User: The target is tRNA 2-thiouridine synthesizing protein A from Actinomycetes.

Target sequence: MERLPDGAHLLRGGDLGCARLLVLLRQEAKQLPEGAVVHLETSDPIAPIDLPAWCRITGHGYLGPVEDEGVPRYGVRLSPVAKATDPQFPWRVVG

Starting nanobody, numbered sequentially along its chain: EVQLVESGGGLVQPGGSLRLSCAASDYISSFFSIGWYRQAPGKGREFVAAIYSNGDTYYADSVKGRFTISRDNSKNTVYLQMNSLRAEDTAVYYCAALNLDEYGNRYWGQGTQVTVSS

All structures and binding outcomes here are computed predictions, not measurements.

What does N99V/E102D do in the binder's CDR3?

Expert: The starting nanobody has no reliable placement on the target, so the old residues have no contacts to report. This design is predicted to bind better and becomes the parent, the basis for further replacements. V99 grazes target W91, and D102 brushes target Q88, F89 and P90. Such light contacts hardly explain the gain, and neither replacement can be credited alone.

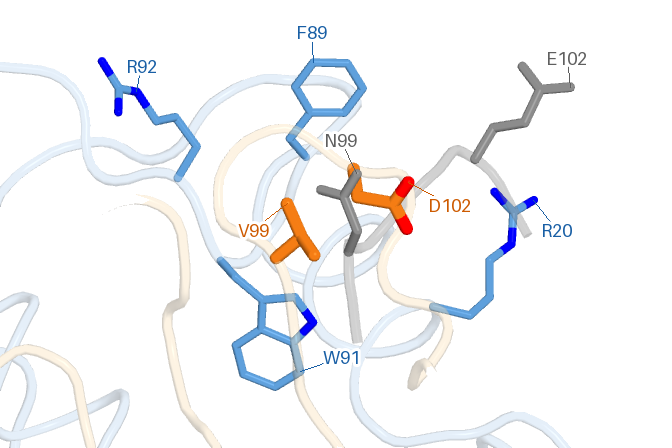
N99V/E102D is shown near target R20, F89, W91 and R92, with old side chains gray, new ones orange and target residues blue. In every panel, a dashed line is a polar contact in that particular model; the discussion ignores those that don't recur across predictions.

User: Binder I34 in CDR1 has no consistent target contact, while L100 lies against target R92, their backbones hydrogen-bonded. What about I34V/L100I?

Expert: It is predicted to bind far more tightly and becomes the parent. V34 still makes no lasting contact, and I100 holds R92 as leucine did. Elsewhere, binder Y52 gains a hydrogen bond to the backbone of target I49, and the binder's G104 backbone gains one to target W91. The pair may help indirectly, by adjusting how the loops sit.

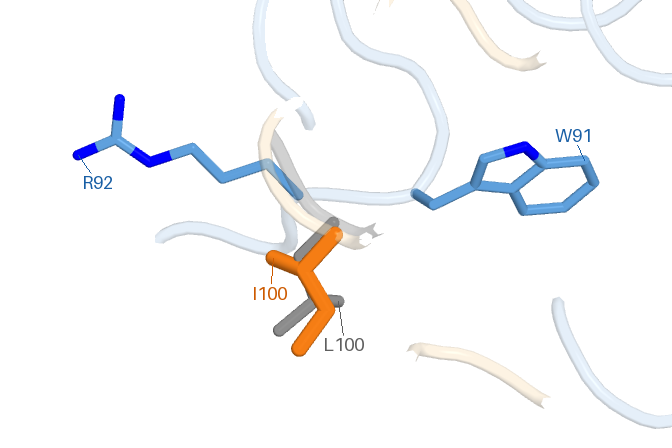
L100I is shown beside target W91 and R92.

User: In CDR1, F32 nestles against target W54, I57 and W91, while binder I100 holds target R92. How does F32L/I100L fare?

Expert: This design is predicted to bind much worse, so the parent stays. No dependable arrangement emerges. Leucine may cover the hydrophobic patch less well than phenylalanine, but the reversal at position 100 could also be responsible.

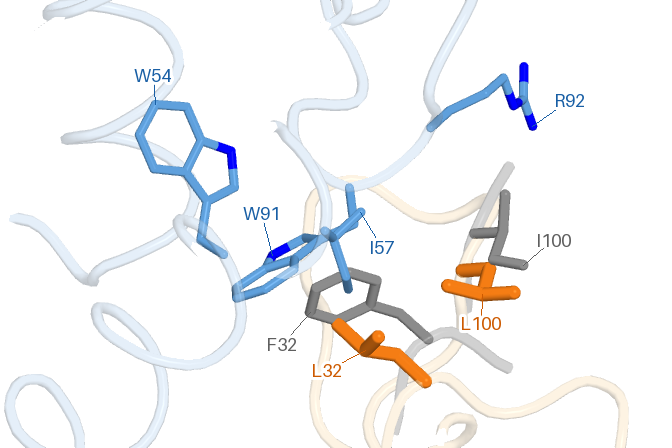
F32L/I100L appears with target W54, I57, W91 and R92.

User: S53 in CDR2 only grazes target I57, and binder Y103 rests on target Q88 and F89. What happens with S53D/Y103V?

Expert: The nanobody is predicted to bind far more weakly, and the pair is dropped. Its new contacts are uncertain. Valine probably cannot span the surface that the aromatic ring covers, and aspartate may be unwelcome beside a nonpolar side chain.

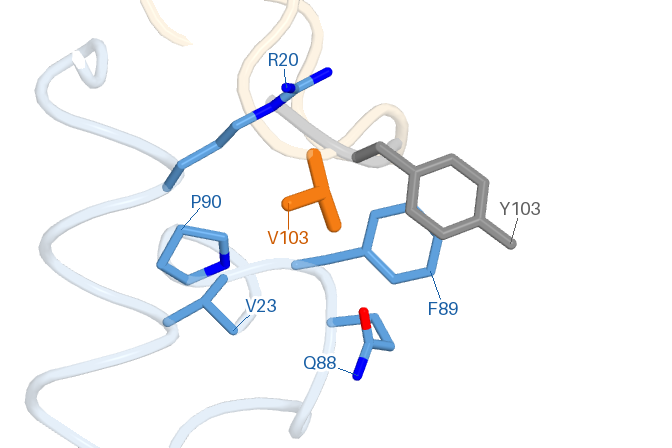
Y103V is drawn with target R20, V23, Q88, F89 and P90.

User: Binder Y52 hydrogen-bonds to target D50 and the I49 backbone and leans on I49 and A53. Binder D56 forms a salt bridge with target R56. What follows from Y52S/D56R in CDR2?

Expert: It is predicted to bind much worse than the parent, which is kept. The complex has no trustworthy geometry. Serine is likely too short to stand in for tyrosine, and the new arginine would face a like charge.

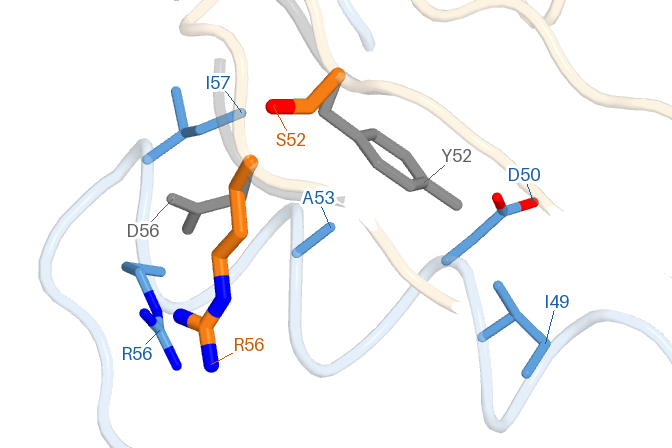
Y52S/D56R is laid onto the parent's pose near target I49, D50, A53, R56 and I57.

User: And F32L/Y58D? Binder F32 covers target W54, I57 and W91, and Y58 in CDR2 sits against target A53.

Expert: This pair is predicted to bind much more weakly and is set aside, with no clear placement. Two aromatic rings are gone, which plausibly costs packing. Both designs containing F32L fare badly, though neither tests it alone.

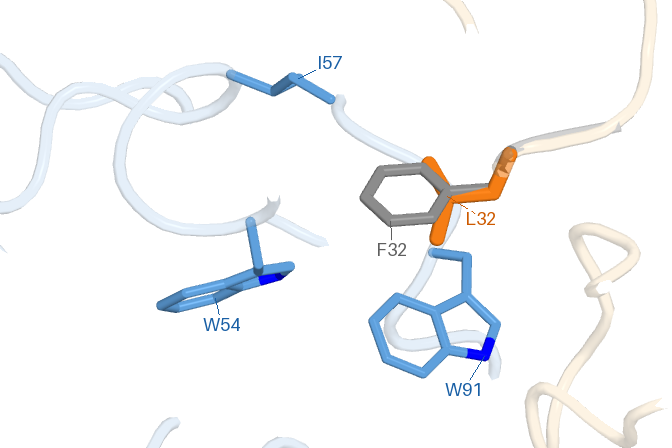
F32L is overlaid on the parent's pose beside target W54, I57 and W91.

User: What about Y58F/I100Y, where the old binder residues meet target A53 and R92, respectively?

Expert: The result is predicted to bind far worse, leaving the parent in place. Its contacts cannot be read reliably. Phenylalanine removes only a hydroxyl, whereas tyrosine at 100 adds considerable bulk that might disturb the backbone pairing with R92. Either could matter.

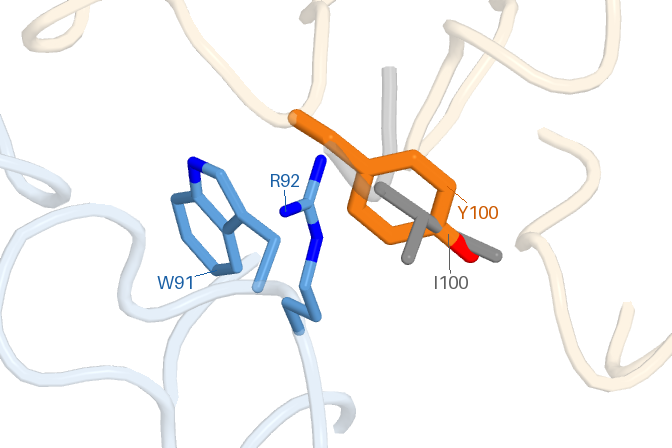
I100Y is shown with target W91 and R92.

User: N54 in CDR2 lies against target I57, which binder F32 also touches along with target W54 and W91. What does F32M/N54H do?

Expert: It is predicted to bind about as well as the parent and is not adopted. M32 keeps I57 and W91 but loses W54, while H54 rests on target R56. Binder Y52 loses its bond to the target I49 backbone, binder Y58 leaves target A53, and binder G104 loses its bond to target W91. Flexible, nonpolar methionine may be a passable substitute, or the histidine contact may offset the losses.

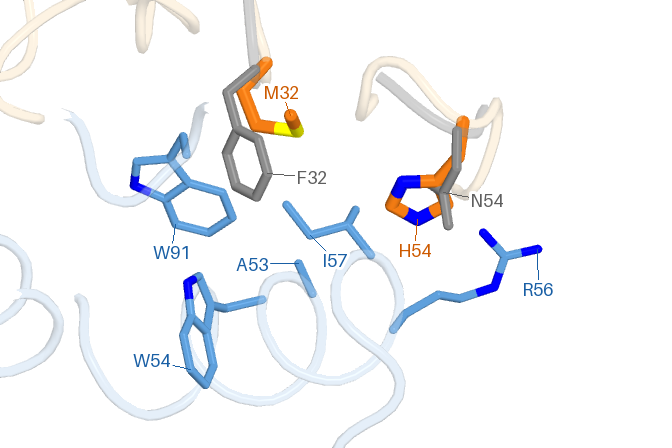
F32M/N54H appears among target A53, W54, R56, I57 and W91.

User: Binder V34 has no regular target partner, and I100 pairs with the backbone of target R92. How does V34T/I100L turn out?

Expert: It is predicted to bind far more weakly, so the parent stands. T34 has no regular partner either, but the nanobody shifts, putting L100 against target A19, L22 and V23. Binder L98 moves from target W91 to A19, and binder F47 and Y58 pick up target I46 and I49, respectively. Binder D101 loses its salt bridge to target R92, and binder Y52 its bond to the target I49 backbone. This suggests that V34, I100 or both help set the parent's orientation.

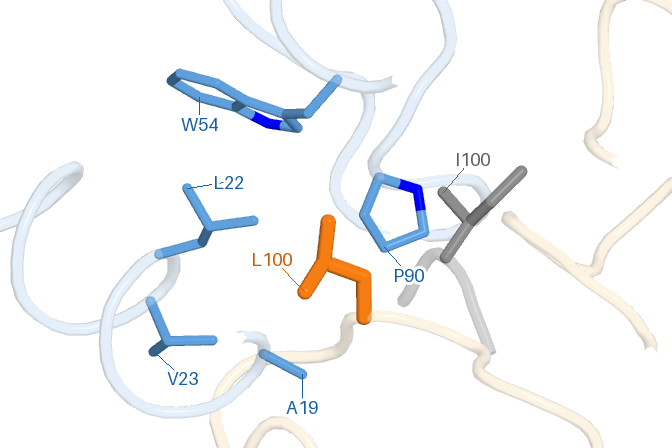
I100L is shown near target A19, L22, V23, W54 and P90, with the old binder laid onto the new pose.

User: Binder Y52 engages target I49, D50 and A53, while V99 just brushes target W91. What comes of Y52R/V99Y?

Expert: The design is predicted to bind much worse and is discarded. It finds no convincing position. Although arginine could in principle pair with D50, it may fit poorly where the flat ring sits, and tyrosine at 99 may crowd CDR3.

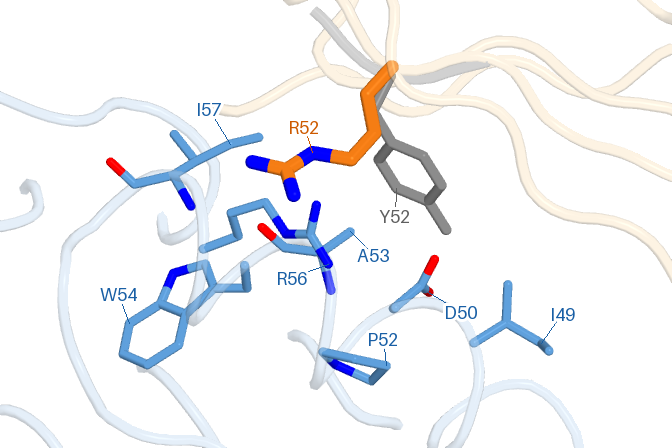
Y52R is superimposed on the parent's pose near target residues including I49, D50 and A53.

User: In CDR3, L98 rests on target W91 and I100 on target R92. What is the effect of L98K/I100V?

Expert: Compared with the parent, which remains, it is predicted to bind far more weakly. Its placement is unresolved. Lysine brings a charge to a hydrophobic contact and valine trims the side chain beside R92, so either could loosen the loop's hold.

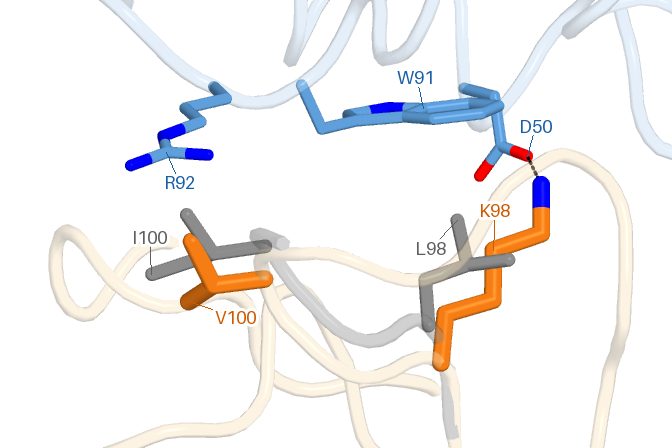
L98K/I100V is drawn with target D50, W91 and R92.

User: S33 in CDR1 makes no persistent target contact, and binder S53 lightly touches target I57. What about S33G/S53I?

Expert: This design is predicted to bind more tightly and becomes the parent. G33 has no persistent contact, I53 still only grazes I57, and the binder's G104 backbone loses its hydrogen bond to target W91. The contacts do not explain the gain, though a subtle change in loop shape is possible.

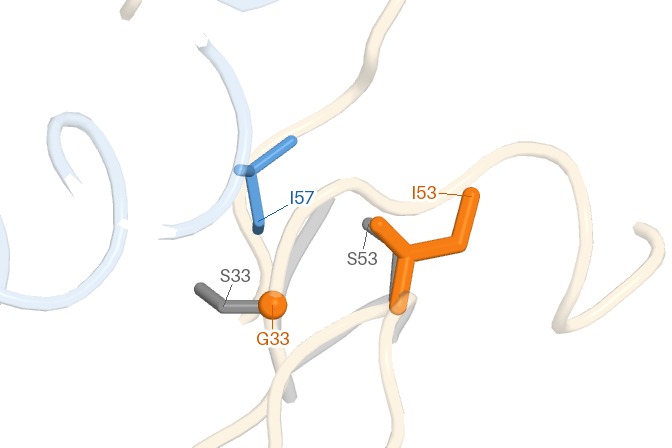
S33G/S53I is shown with target I57.

User: Binder Y52 hydrogen-bonds to target D50 and the I49 backbone, and both it and binder Y58 lean on target A53. How does Y52I/Y58L compare?

Expert: It is predicted to bind much worse and is not carried forward. No reliable complex forms in the model. These aliphatic side chains offer neither rings nor hydroxyls, suggesting that hydrophobicity alone is insufficient at one or both positions.

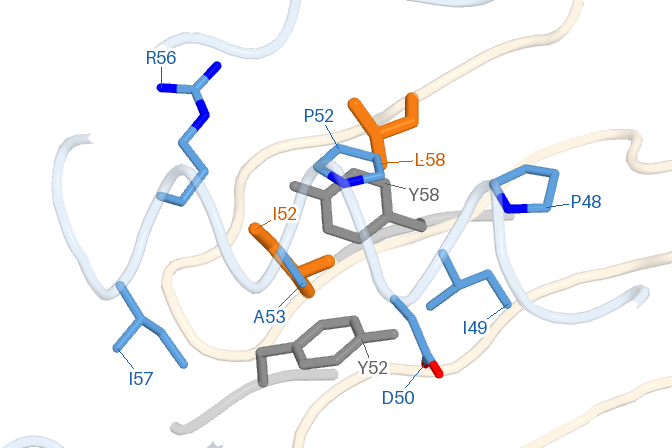
Y52I/Y58L appears near target residues including I49, D50, P52 and A53.

User: Binder F32 and L98 both press on target W91, with F32 also reaching target W54 and I57. What happens with F32D/L98V?

Expert: The nanobody is predicted to bind far more weakly, and the parent is retained. New contacts cannot be assigned. Burying aspartate among nonpolar residues is probably costly, and the shorter valine may add to the loss.

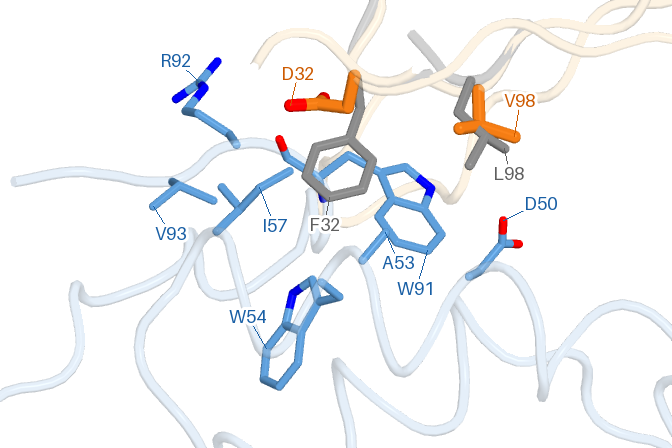
F32D/L98V is laid onto the parent's pose near target residues including W54, I57 and W91.

User: Binder Y103 rests on target Q88 and F89, and its backbone hydrogen-bonds to target R20. Binder G104 skims target A19, R20 and W91. What does Y103F/G104L give?

Expert: That pair is predicted to bind much worse and is dropped. F103 lies against R20, Q88 and F89 without the hydrogen bond, while L104 only brushes A19. Since the ring's packing survives, the cost may come from losing glycine's compactness and backbone freedom, though the missing hydroxyl could contribute.

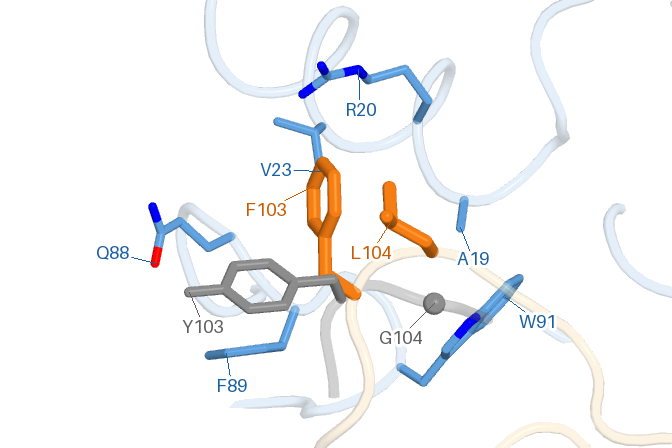
Y103F/G104L is drawn with target A19, R20, V23, Q88, F89 and W91.

User: And F32M/Y52E? Binder F32 meets target W54, I57 and W91, while Y52 meets target I49, D50 and A53.

Expert: It is predicted to bind far more weakly, with no settled position, so the parent stays. F32M is tolerated alongside N54H in an earlier parent, which points suspicion at Y52E. Glutamate removes the ring and would put a negative charge near target D50.

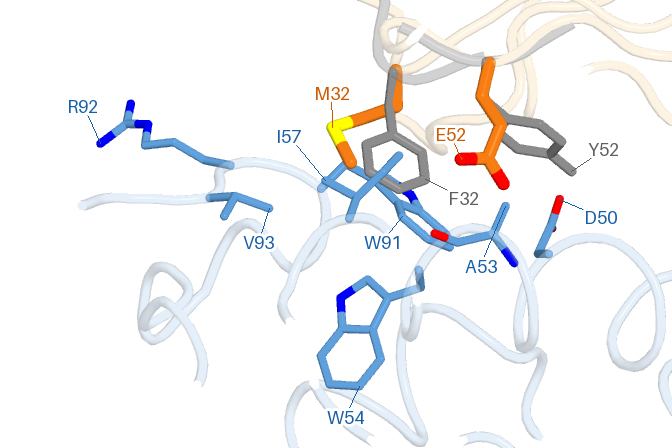
F32M/Y52E is overlaid on the parent's pose near target residues including D50, A53, W54 and W91.

User: Binder Y58 contacts target A53, and G104 lightly meets target A19, R20 and W91. How does Y58H/G104A do?

Expert: This design is predicted to bind much worse and is set aside. Its arrangement on the target is uncertain. Histidine may pack less well than tyrosine, and even a methyl group at 104 may hinder the loop, consistent with the design containing G104L.

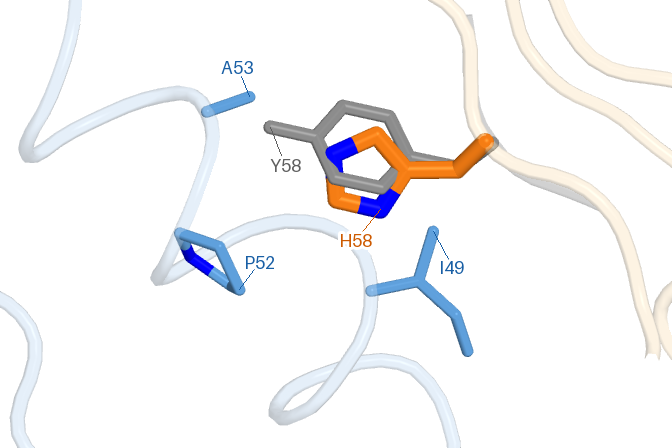
Y58H is shown beside target I49, P52 and A53.

User: Binder D56 makes a salt bridge to target R56, and binder L98 sits against target W91. What about D56E/L98V?

Expert: It is predicted to bind far worse, so the parent is unchanged. Yet E56 keeps the salt bridge and also lies along R56, V98 still meets W91, and binder Y103 gains packing with target R20. These contacts do not account for the loss, although side-chain length or shape may matter.

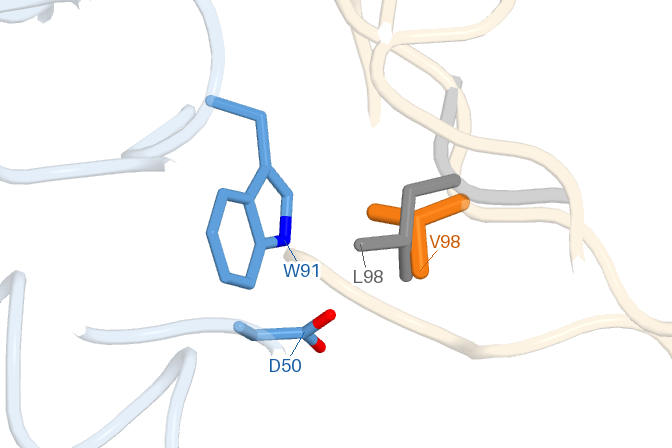
L98V appears with target D50 and W91.

User: With binder Y52 engaging target I49, D50 and A53, and L98 on target W91, what does Y52W/L98M do?

Expert: The pair is predicted to bind much more weakly and is not kept. It has no dependable placement. Tryptophan is aromatic but larger than tyrosine and lacks its hydroxyl, so it may not reproduce the hydrogen bonds. Methionine could also pack differently against W91.

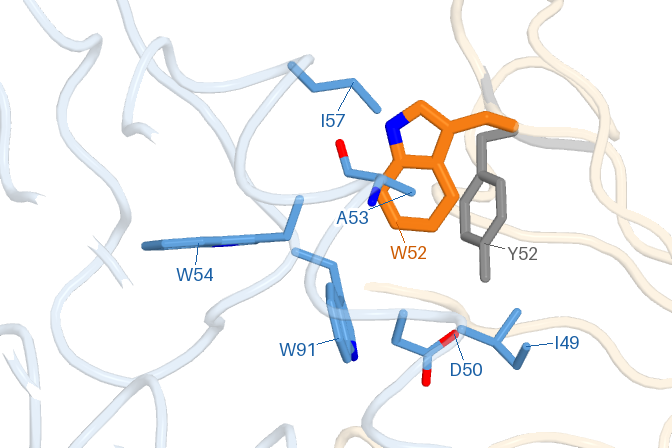
Y52W is laid onto the parent's pose near target I49, D50, A53, W54, I57 and W91.

User: Which design is best overall?

Expert: The one carrying S33G/I34V/S53I/N99V/L100I/E102D is predicted to bind far better than the start, with moderate confidence in its modelled interface.

Its sequence is: EVQLVESGGGLVQPGGSLRLSCAASDYISSFFGVGWYRQAPGKGREFVAAIYINGDTYYADSVKGRFTISRDNSKNTVYLQMNSLRAEDTAVYYCAALVIDDYGNRYWGQGTQVTVSS

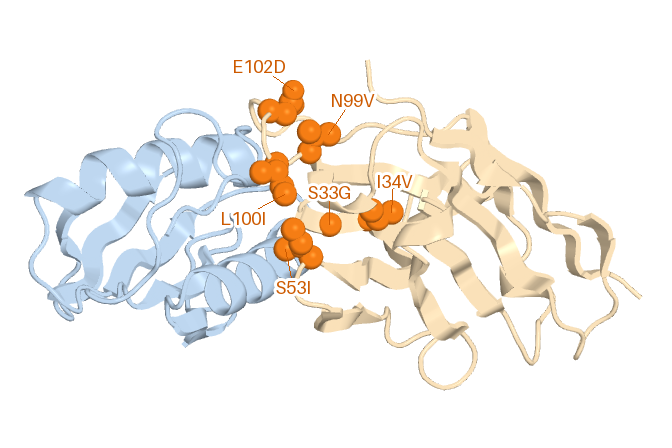
The whole final complex shows the target in pale blue and the binder in pale orange, with side chains that differ from the start as orange spheres.

User: What does this target want from a binder?

Expert: The predictions favor nonpolar cover for target W54, I57 and W91, supplied by binder F32, with L98 also on W91. In CDR2, they favor tyrosine at 52 for hydrogen bonds to target D50 and the I49 backbone, tyrosine at 58 against target A53, and aspartate at 56 opposite target R56.

In CDR3, they favor isoleucine at 100, paired by its backbone with target R92, tyrosine at 103 over target Q88 and F89, and glycine at 104. Binder D101 and R106 form salt bridges with target R92 and D50, and framework Y37 and F47 rest on target I46 and I49, respectively, though no replacement tests these positions.

The predictions disfavor charges at binder 32, 52 or 98, a positive residue facing target R56, replacing the interface tyrosines, and adding a side chain at 104. Because replacements come in pairs, each preference is an inference. Overall, they favor preserving the main contacts while adjusting side-chain shape at 100 and positions with little or no target contact, such as 33, 34, 53, 99 and 102.